# Minibinder variants against a Yersiniaceae pilin

Target, an exported pilin protein from Yersiniaceae: MRLHSFKPALLLAGTLICSSSVFAANMAFSGELIEPACSLDKDTIPVNMGMTYTQYLYKYQRTVGTPFELLLKSCDLTHTNKVKITFDGVRNANLPTFLIVNGSTVRGVAIGLETPSGQALTLGSSENYALLAGNNVLKLNAYLQGEPNALLNQTIRPGSFTSTATFTLEYF

Starting minibinder, 64 residues: DSSSSVDENGKKRTYTLQFLPMIGTKEDVEEFNKLMRDNADASEEEQMKLTKEFMKMISKKKAQ

Predicted structure:
């Protein structure tokens, strides 16, 4: 009968078309992610800056740099052997390359970052470091900088403060 | 809870630094330095706890 021959051919064509839809969607989200070359133990890293006194800031305008370290663990150099670090955060209005401090009173200070040799690490700028396989230690300093008007007028307020910065690691 | 953010195929990660600065009198500085010397053998976590308690004490003194 004429109807019998027509139906089998249509079923085979429909089945092949359905099979072809398996492909594109699955391949689209199977794309490769590149793992970071290194790992850090913590997402938030506390930096104990210790304590200073106001007369020190009036005399020297800033504190001595307080060292801290970023430990980049288990670095695998198979795909990348360098890291770019970029510091950022909320800027002090009177010292716009410096990080603000947060507290209940105006304190007349901001936070600066520098290398151990004293090279400034301004917010928004990037630094590149070569990596070795295994553990890498990035050594940095943080310091308090007196604001110009607070130094001139001797209006720095003592207390304890907090401040937050971000840093971004990009491996290449 | 803080977590790093990941960008562009996992090549970028963003982390947080939390700075804990203190400003006081010269006597406050010596008291803090003594506290840290007396607890030099304590864990990093315990030393940070002591620092945060000292920060609270200093904040109370300045609020008075």
């Amino acid at each position: 009968m004429r109807l019998h021959s027509f139906k089998p051919a249509l079923l085979l064509a429909g089945t092949l078309i359905c099979s072809s839809s398996v492909f594109a969607a699955n391949m689209a989200f199977s794309g490769e992610l590149i793992e970071p070359a290194c790992s850090l133990d913590k997402d938030t890293i506390p930096v104990n800056m210790g304590m200073t006194y106001t007369q020190y800031l009036y005399k020297y305008q800033r504190t001595v740099g307080t060292p801290f370290e970023l430990l980049l663990k288990s670095c695998d150099l198979t795909h990348t052997n360098k890291v770019k670090i970029t510091f950022d955060g909320v800027r002090n209005a009177n010292l716009p390359t410096f990080l603000i401090v947060n507290g209940s009173t105006v304190r007349g200070v901001a936070i600066g970052l520098e290398t151990p040799s004293g090279q400034a690490l301004t917010l928004g700028s990037s630094e590149n470091y070569a990596l070795l396989a295994g553990n890498n230690v990035l050594k940095l300093n943080a310091y308090l900088q007196g604001e110009p008007n607070a130094l001139l007028n001797q209006t720095i307020r003592p207390g304890s403060f907090t401040s937050t910065a971000t840093f971004t690691l990009e491996y290449f | 809870d803080s977590s790093s953010s990941v960008d562009e195929n996992g090549k970028k990660r963003t982390y947080t630094l939390q700075f804990l600065p203190m400003i006081g009198t010269k006597e406050d500085v010596e008291e803090f330095n003594k506290l840290m010397r007396d607890n030099a053998d304590a864990s990093e976590e315990e030393q940070m706890k002591l620092t945060k308690e000292f920060m609270k004490m200093i904040s109370k003194k300045k609020a008075q």

The binder lays a long strand, roughly K12 to G24, between target segments D43 to T52 and G159 to L169, making backbone hydrogen bonds on both sides. Binder side chains Y15, L17, F19, P21 and I23 face a largely hydrophobic groove. Helix 1 of the binder lies over target G50 to Y53, while helix 2 runs from target P46 toward P158.

All structures and effects described here are computed predictions, with no experiment behind them. Each design is made from the best one so far, called the reference, and compared with it. Swaps always name binder residues.

## The end of the strand and helix 2

I23S is expected to reduce affinity sharply relative to the starting design. Near the end of the binder strand, I23 nestles among target Y53, T54, V109, L144, P158 and F161, and its backbone bonds to target G159. The serine design cannot be placed reliably on the pilin. A small polar side chain probably leaves this mostly nonpolar pocket unfilled.

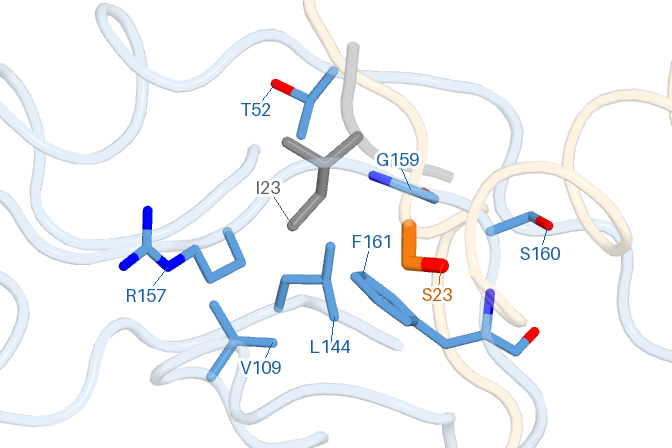
I23S overlaid on the reference pose, with the old side chain gray, the new one orange, and target residues including V109, L144 and F161 blue. Dashes in these pictures mark polar contacts in a single prediction; the text follows the consensus of the predictions, so the two can differ.

I58Y is predicted to enhance affinity greatly, and this design becomes the reference. On helix 2, tyrosine meets the same target residues as isoleucine, M51 and G159. The differences appear along the strand: binder L20 and G24 gain backbone hydrogen bonds to target M49 and T54, respectively, and binder I23 trades target Y53 for I156. The broader ring may help seat the strand's end, though its own contacts do not explain the gain.

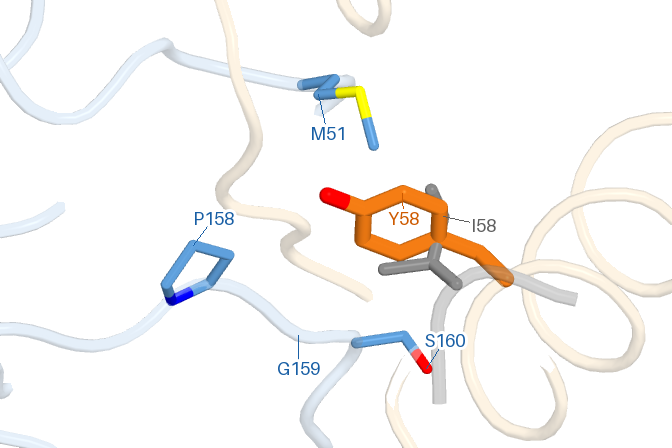
I58Y beside target M51, P158, G159 and S160.

## The leading loop and the strand's core

With N9G, expected affinity falls, so asparagine stays. This residue lies in the loop before the binder strand and only grazes target I34, while glycine makes similarly faint contact with target E32. Such marginal contacts do not account for the loss. Extra loop flexibility is one possible cause.

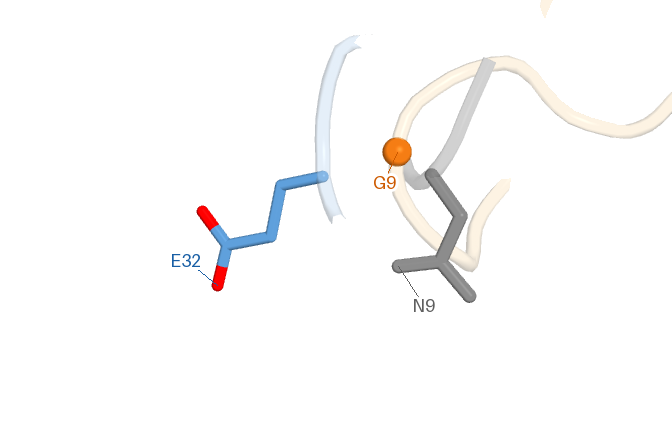
N9G near target E32.

M22Y brings a large drop in predicted affinity and is set aside. Binder M22 rests its side chain against target M51 and S160, while its backbone pairs with target G50 and T52. With tyrosine, no dependable bound arrangement emerges. A rigid ring may fit poorly where a flexible methionine can bend between the groove's edges.

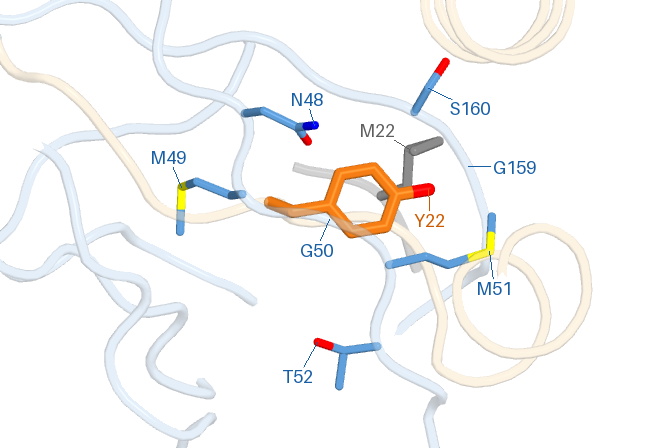
M22Y overlaid on the reference pose, with target G50, M51, T52 and S160.

M22P is also expected to reduce affinity severely, and its placement is likewise uncertain. Proline lacks the amide hydrogen used in strand pairing and restricts the backbone's shape. It plausibly disrupts the bonding to target G50 and T52, besides removing methionine's reach toward target M51 and S160.

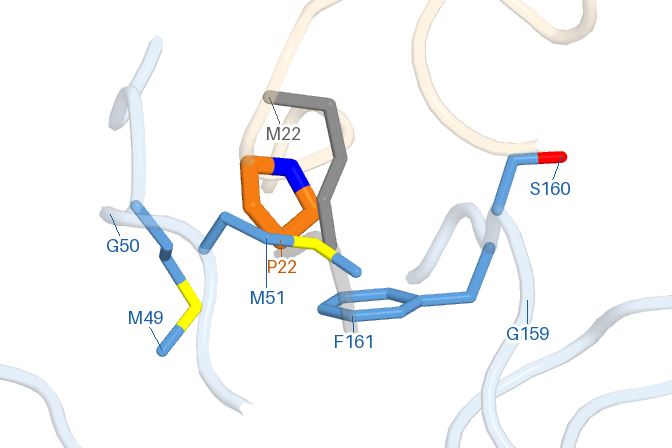
M22P among target M49, G50, M51 and S160.

For F19S, the prediction is a steep loss of affinity. Binder F19 sits deep in the groove, surrounded by target V47, M49, F68, L99, I111, L113 and A142, and pairs its backbone with target S163. The serine design yields no trustworthy complex. Serine could in principle keep the backbone bond, but would probably leave a cavity and bury a hydroxyl among nonpolar groups.

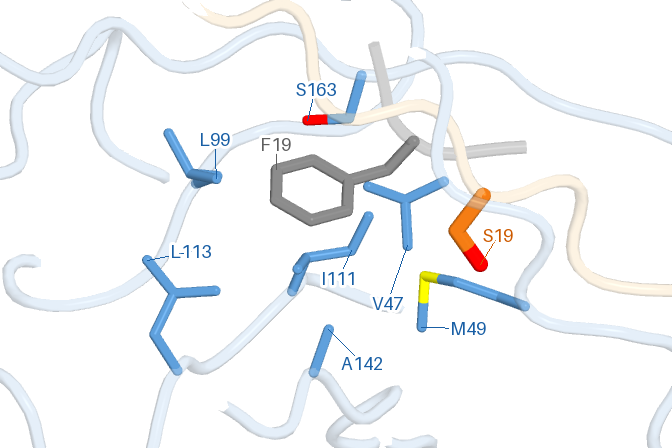
F19S overlaid on the reference pose, with target V47, M49, L99, I111, L113 and A142.

V6I + M22P is expected to reduce affinity greatly, leaving the I58Y design as the reference. Binder V6 is a loop residue with no consistent partner on the pilin, whereas M22 takes part in strand pairing. The new contacts cannot be read with confidence. Since M22P alone causes a large predicted loss, it is the likely cause here, and V6I offers no evident rescue.

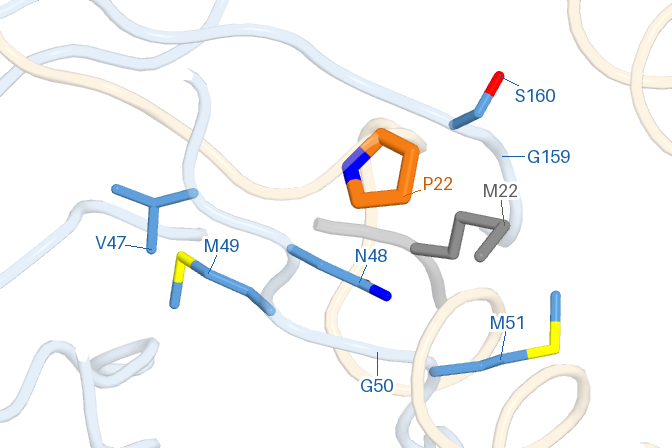
M22P from V6I + M22P, overlaid on the reference pose near target G50, M51 and S160.

## The start of the strand

R13L leaves predicted affinity about the same and is not carried forward. Like arginine, leucine leans against target P36 and hydrogen-bonds through its backbone to target L169, although the nearby bond from binder K11 to target Y171 disappears. The positive charge seems dispensable, perhaps because either side chain can offer an aliphatic surface to the proline ring.

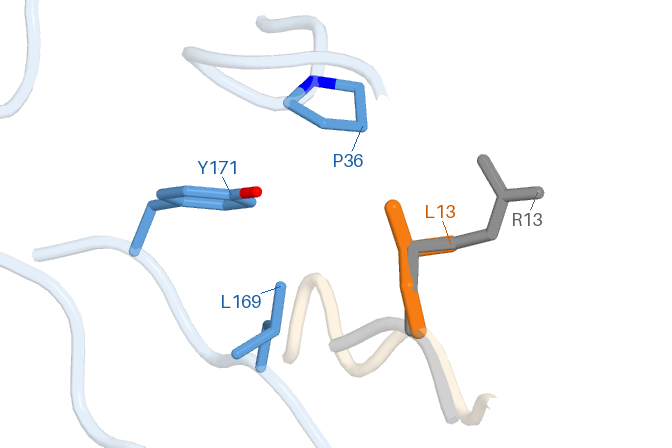
R13L with target P36, L169 and Y171.

Together, R13W + Y58L are expected to reduce affinity, and neither is kept. Tryptophan retains arginine's contacts and extends to target I34, E35 and Y171. Leucine still touches target M51 and G159, but the backbone bonds to target M49 and T54 that arrived with binder Y58 are gone. Looser pairing there could outweigh the tryptophan's wider reach, though this design cannot separate the swaps.

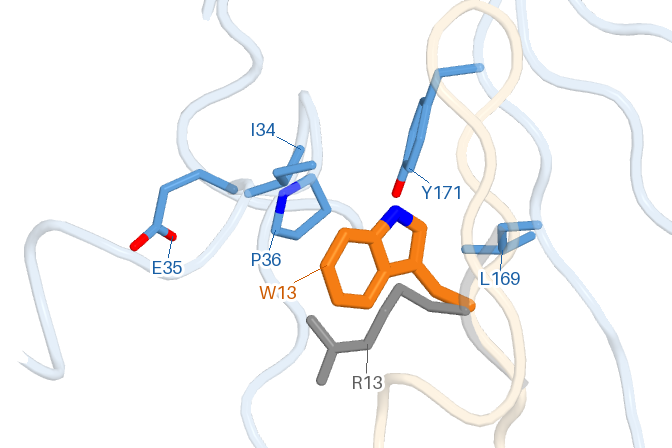
R13W from R13W + Y58L, beside target I34, E35, P36 and Y171.

## The groove and the tip of helix 2

P21M is expected to enhance affinity, and it joins I58Y in the new reference. Methionine preserves proline's contacts with target M49, L144 and F161, including the backbone bond to F161, and also reaches target T52. Elsewhere, binder L17 gains target A165, binder I23 returns from target I156 to Y53, and binder F54 loses target M51. A longer hydrophobic side chain may fill the groove more fully, and replacing proline may also ease the strand's geometry.

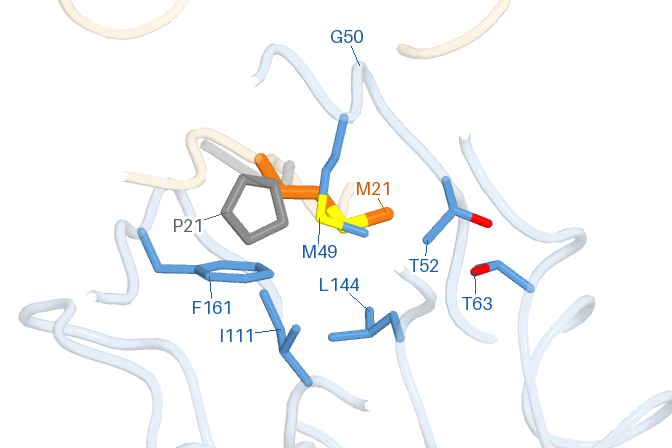
P21M among target M49, T52, L144 and F161.

Y58I + K62Y raises predicted affinity further and becomes the reference, with M21 retained. The restored binder I58 keeps contact with target M51 and G159. Binder K62 has no lasting contact in the preceding reference, whereas Y62 lies against target P158 and G159. Binder Y15 also picks up target D43. The helix tip may now cover this target loop better, but neither swap is tried alone on this background. Tyrosine at binder position 58 is evidently not required in this combination.

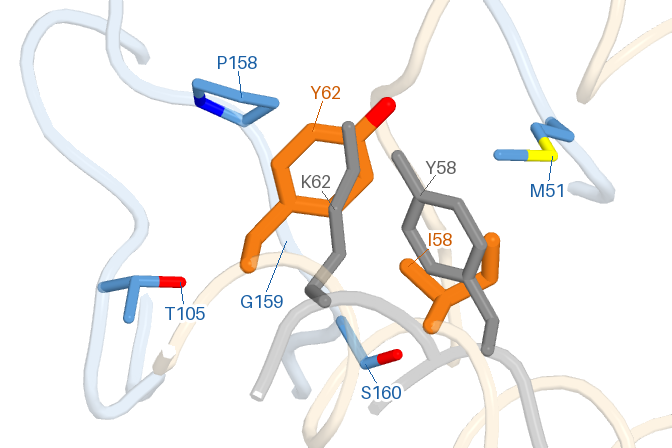
Y58I + K62Y with target M51, T105, P158, G159 and S160.

## The entry loop and the middle of the groove

K11Y makes little difference to expected affinity, so the reference stands. The backbone of binder K11 bonds to target Y171. Tyrosine gives up that bond and merely brushes target L33, I34, P36 and L169 to Y171. The ring appears to find no pocket, and the bond at this edge seems to matter little.

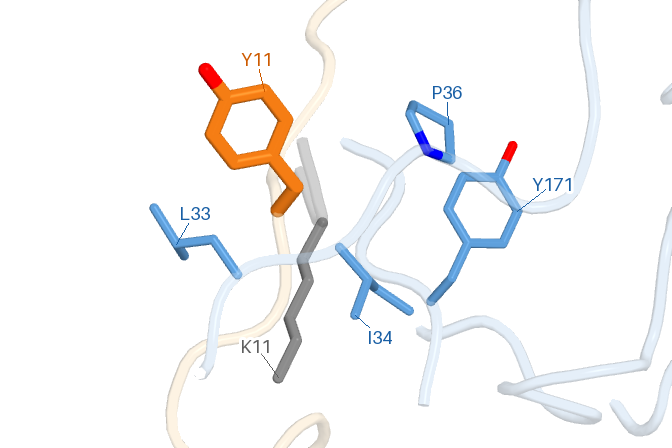
K11Y near target L33, I34, P36 and Y171.

Predicted affinity also holds about level with S4L + L17F, which is not adopted. In the binder loop, leucine loses serine's faint contact with target D43. In the groove, F17 keeps target I45, F68, F87 and F167 and adds target V47, E69 and L70, holding target A165 only through the backbone. Binder F19 shifts from target L99 to A165, binder L20 gains target P46, and binder T14 loses target T166. The groove seems to accept the ring by redistributing contacts, with no net benefit from the pair.

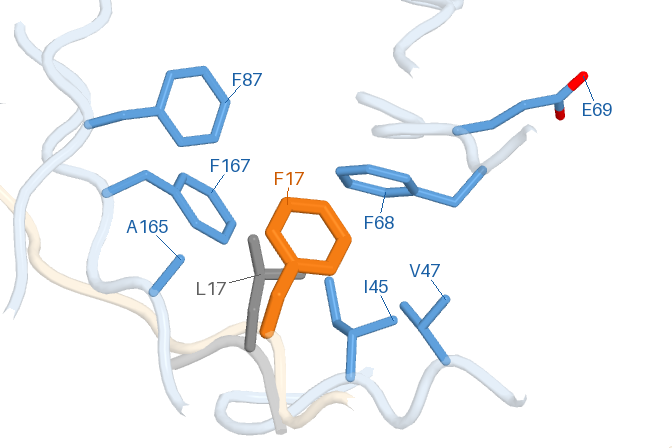
L17F from S4L + L17F, among target I45, V47, F68, F87 and F167.

## The helices and the groove's rim

Y62V is expected to leave affinity essentially unchanged, and tyrosine stays. Valine keeps target P158 and exchanges target G159 for T105. Binder F54 regains target M51, while binder G24 loses its bond to target T54. An aromatic ring therefore seems unnecessary at the helix tip, where a smaller nonpolar group serves about as well.

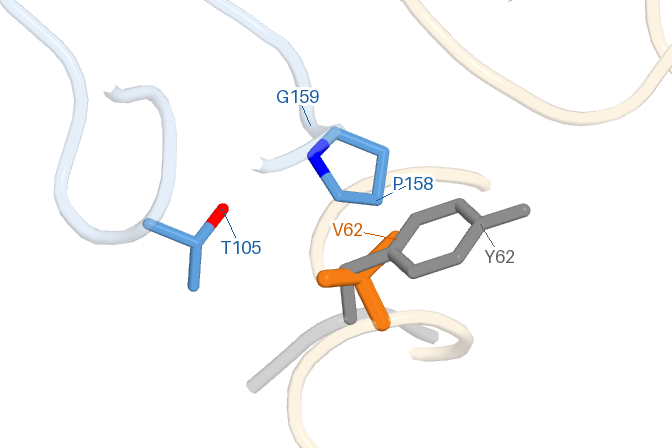
Y62V beside target T105, P158 and G159.

No appreciable change in affinity is predicted for V29F, so it is not kept. On helix 1, both side chains cover target M51, T52 and Y53, and the variant adds a hydrogen bond from binder S59 to target S160. This surface probably has room for a ring but no deeper recess to reward it.

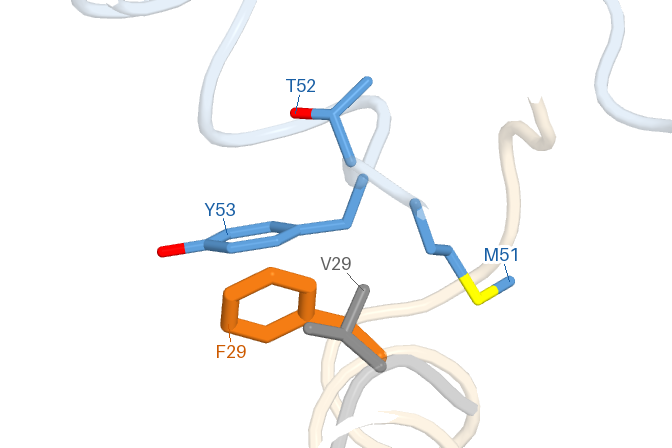
V29F against target M51, T52 and Y53.

F32R is likewise about neutral for modelled affinity, and the reference holds. Arginine lies across target G50 and M51 as phenylalanine does, although binder T51 loses its packing against target N48. Arginine's aliphatic stem may supply the contact while its charged end stays in water.

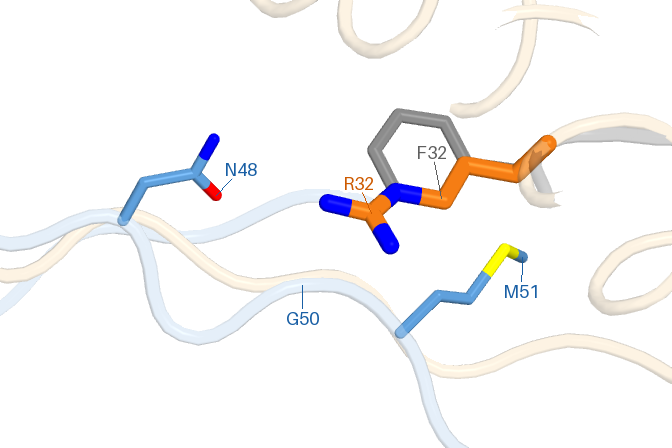
F32R with target N48, G50 and M51.

With Y15F, expected affinity again stays about where it is. Phenylalanine reproduces tyrosine's contacts with target L40, D43, F167 and L169, along with the backbone bond to F167. This suggests that the ring does the work at this strand position and the hydroxyl adds little.

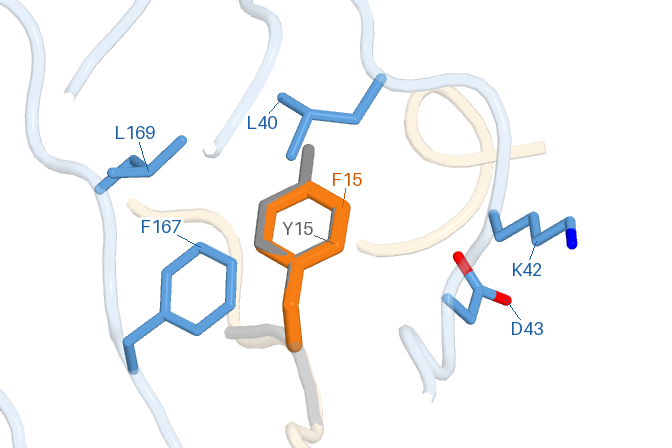
Y15F among target L40, D43, F167 and L169.

## The whole interface

The best design overall is the one produced by Y58I + K62Y. Because position 58 returns to isoleucine, it differs from the start only by P21M + K62Y. It is expected to have greatly enhanced affinity over the start, and its interface is predicted with confidence.

Final sequence: DSSSSVDENGKKRTYTLQFLMMIGTKEDVEEFNKLMRDNADASEEEQMKLTKEFMKMISKKYAQ

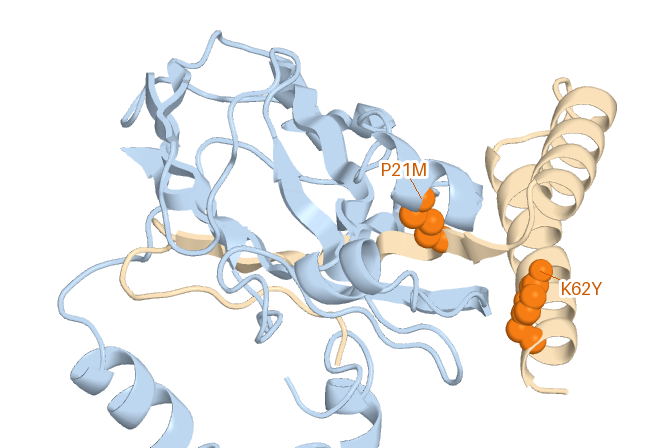
The final complex, with the target pale blue, the binder pale orange, and the side chains from P21M + K62Y as orange spheres.

For this pilin, the predictions favor a binder strand that pairs with both edges of the groove and fills it with hydrophobic side chains at alternating positions. On the binder, that means tyrosine or phenylalanine at 15, leucine or possibly phenylalanine at 17, phenylalanine at 19, methionine in preference to proline at 21, and isoleucine at 23. At 22, flexible methionine is favored over both alternatives tried.

The binder's helices allow more choice: valine or phenylalanine at 29, phenylalanine or arginine at 32, and tyrosine or valine at 62. Tyrosine at 58 is favored in the starting context, while isoleucine serves well alongside M21 and Y62. The predictions argue most strongly against serine at 19 or 23 and against proline or tyrosine at 22, and they also disfavor glycine at loop position 9.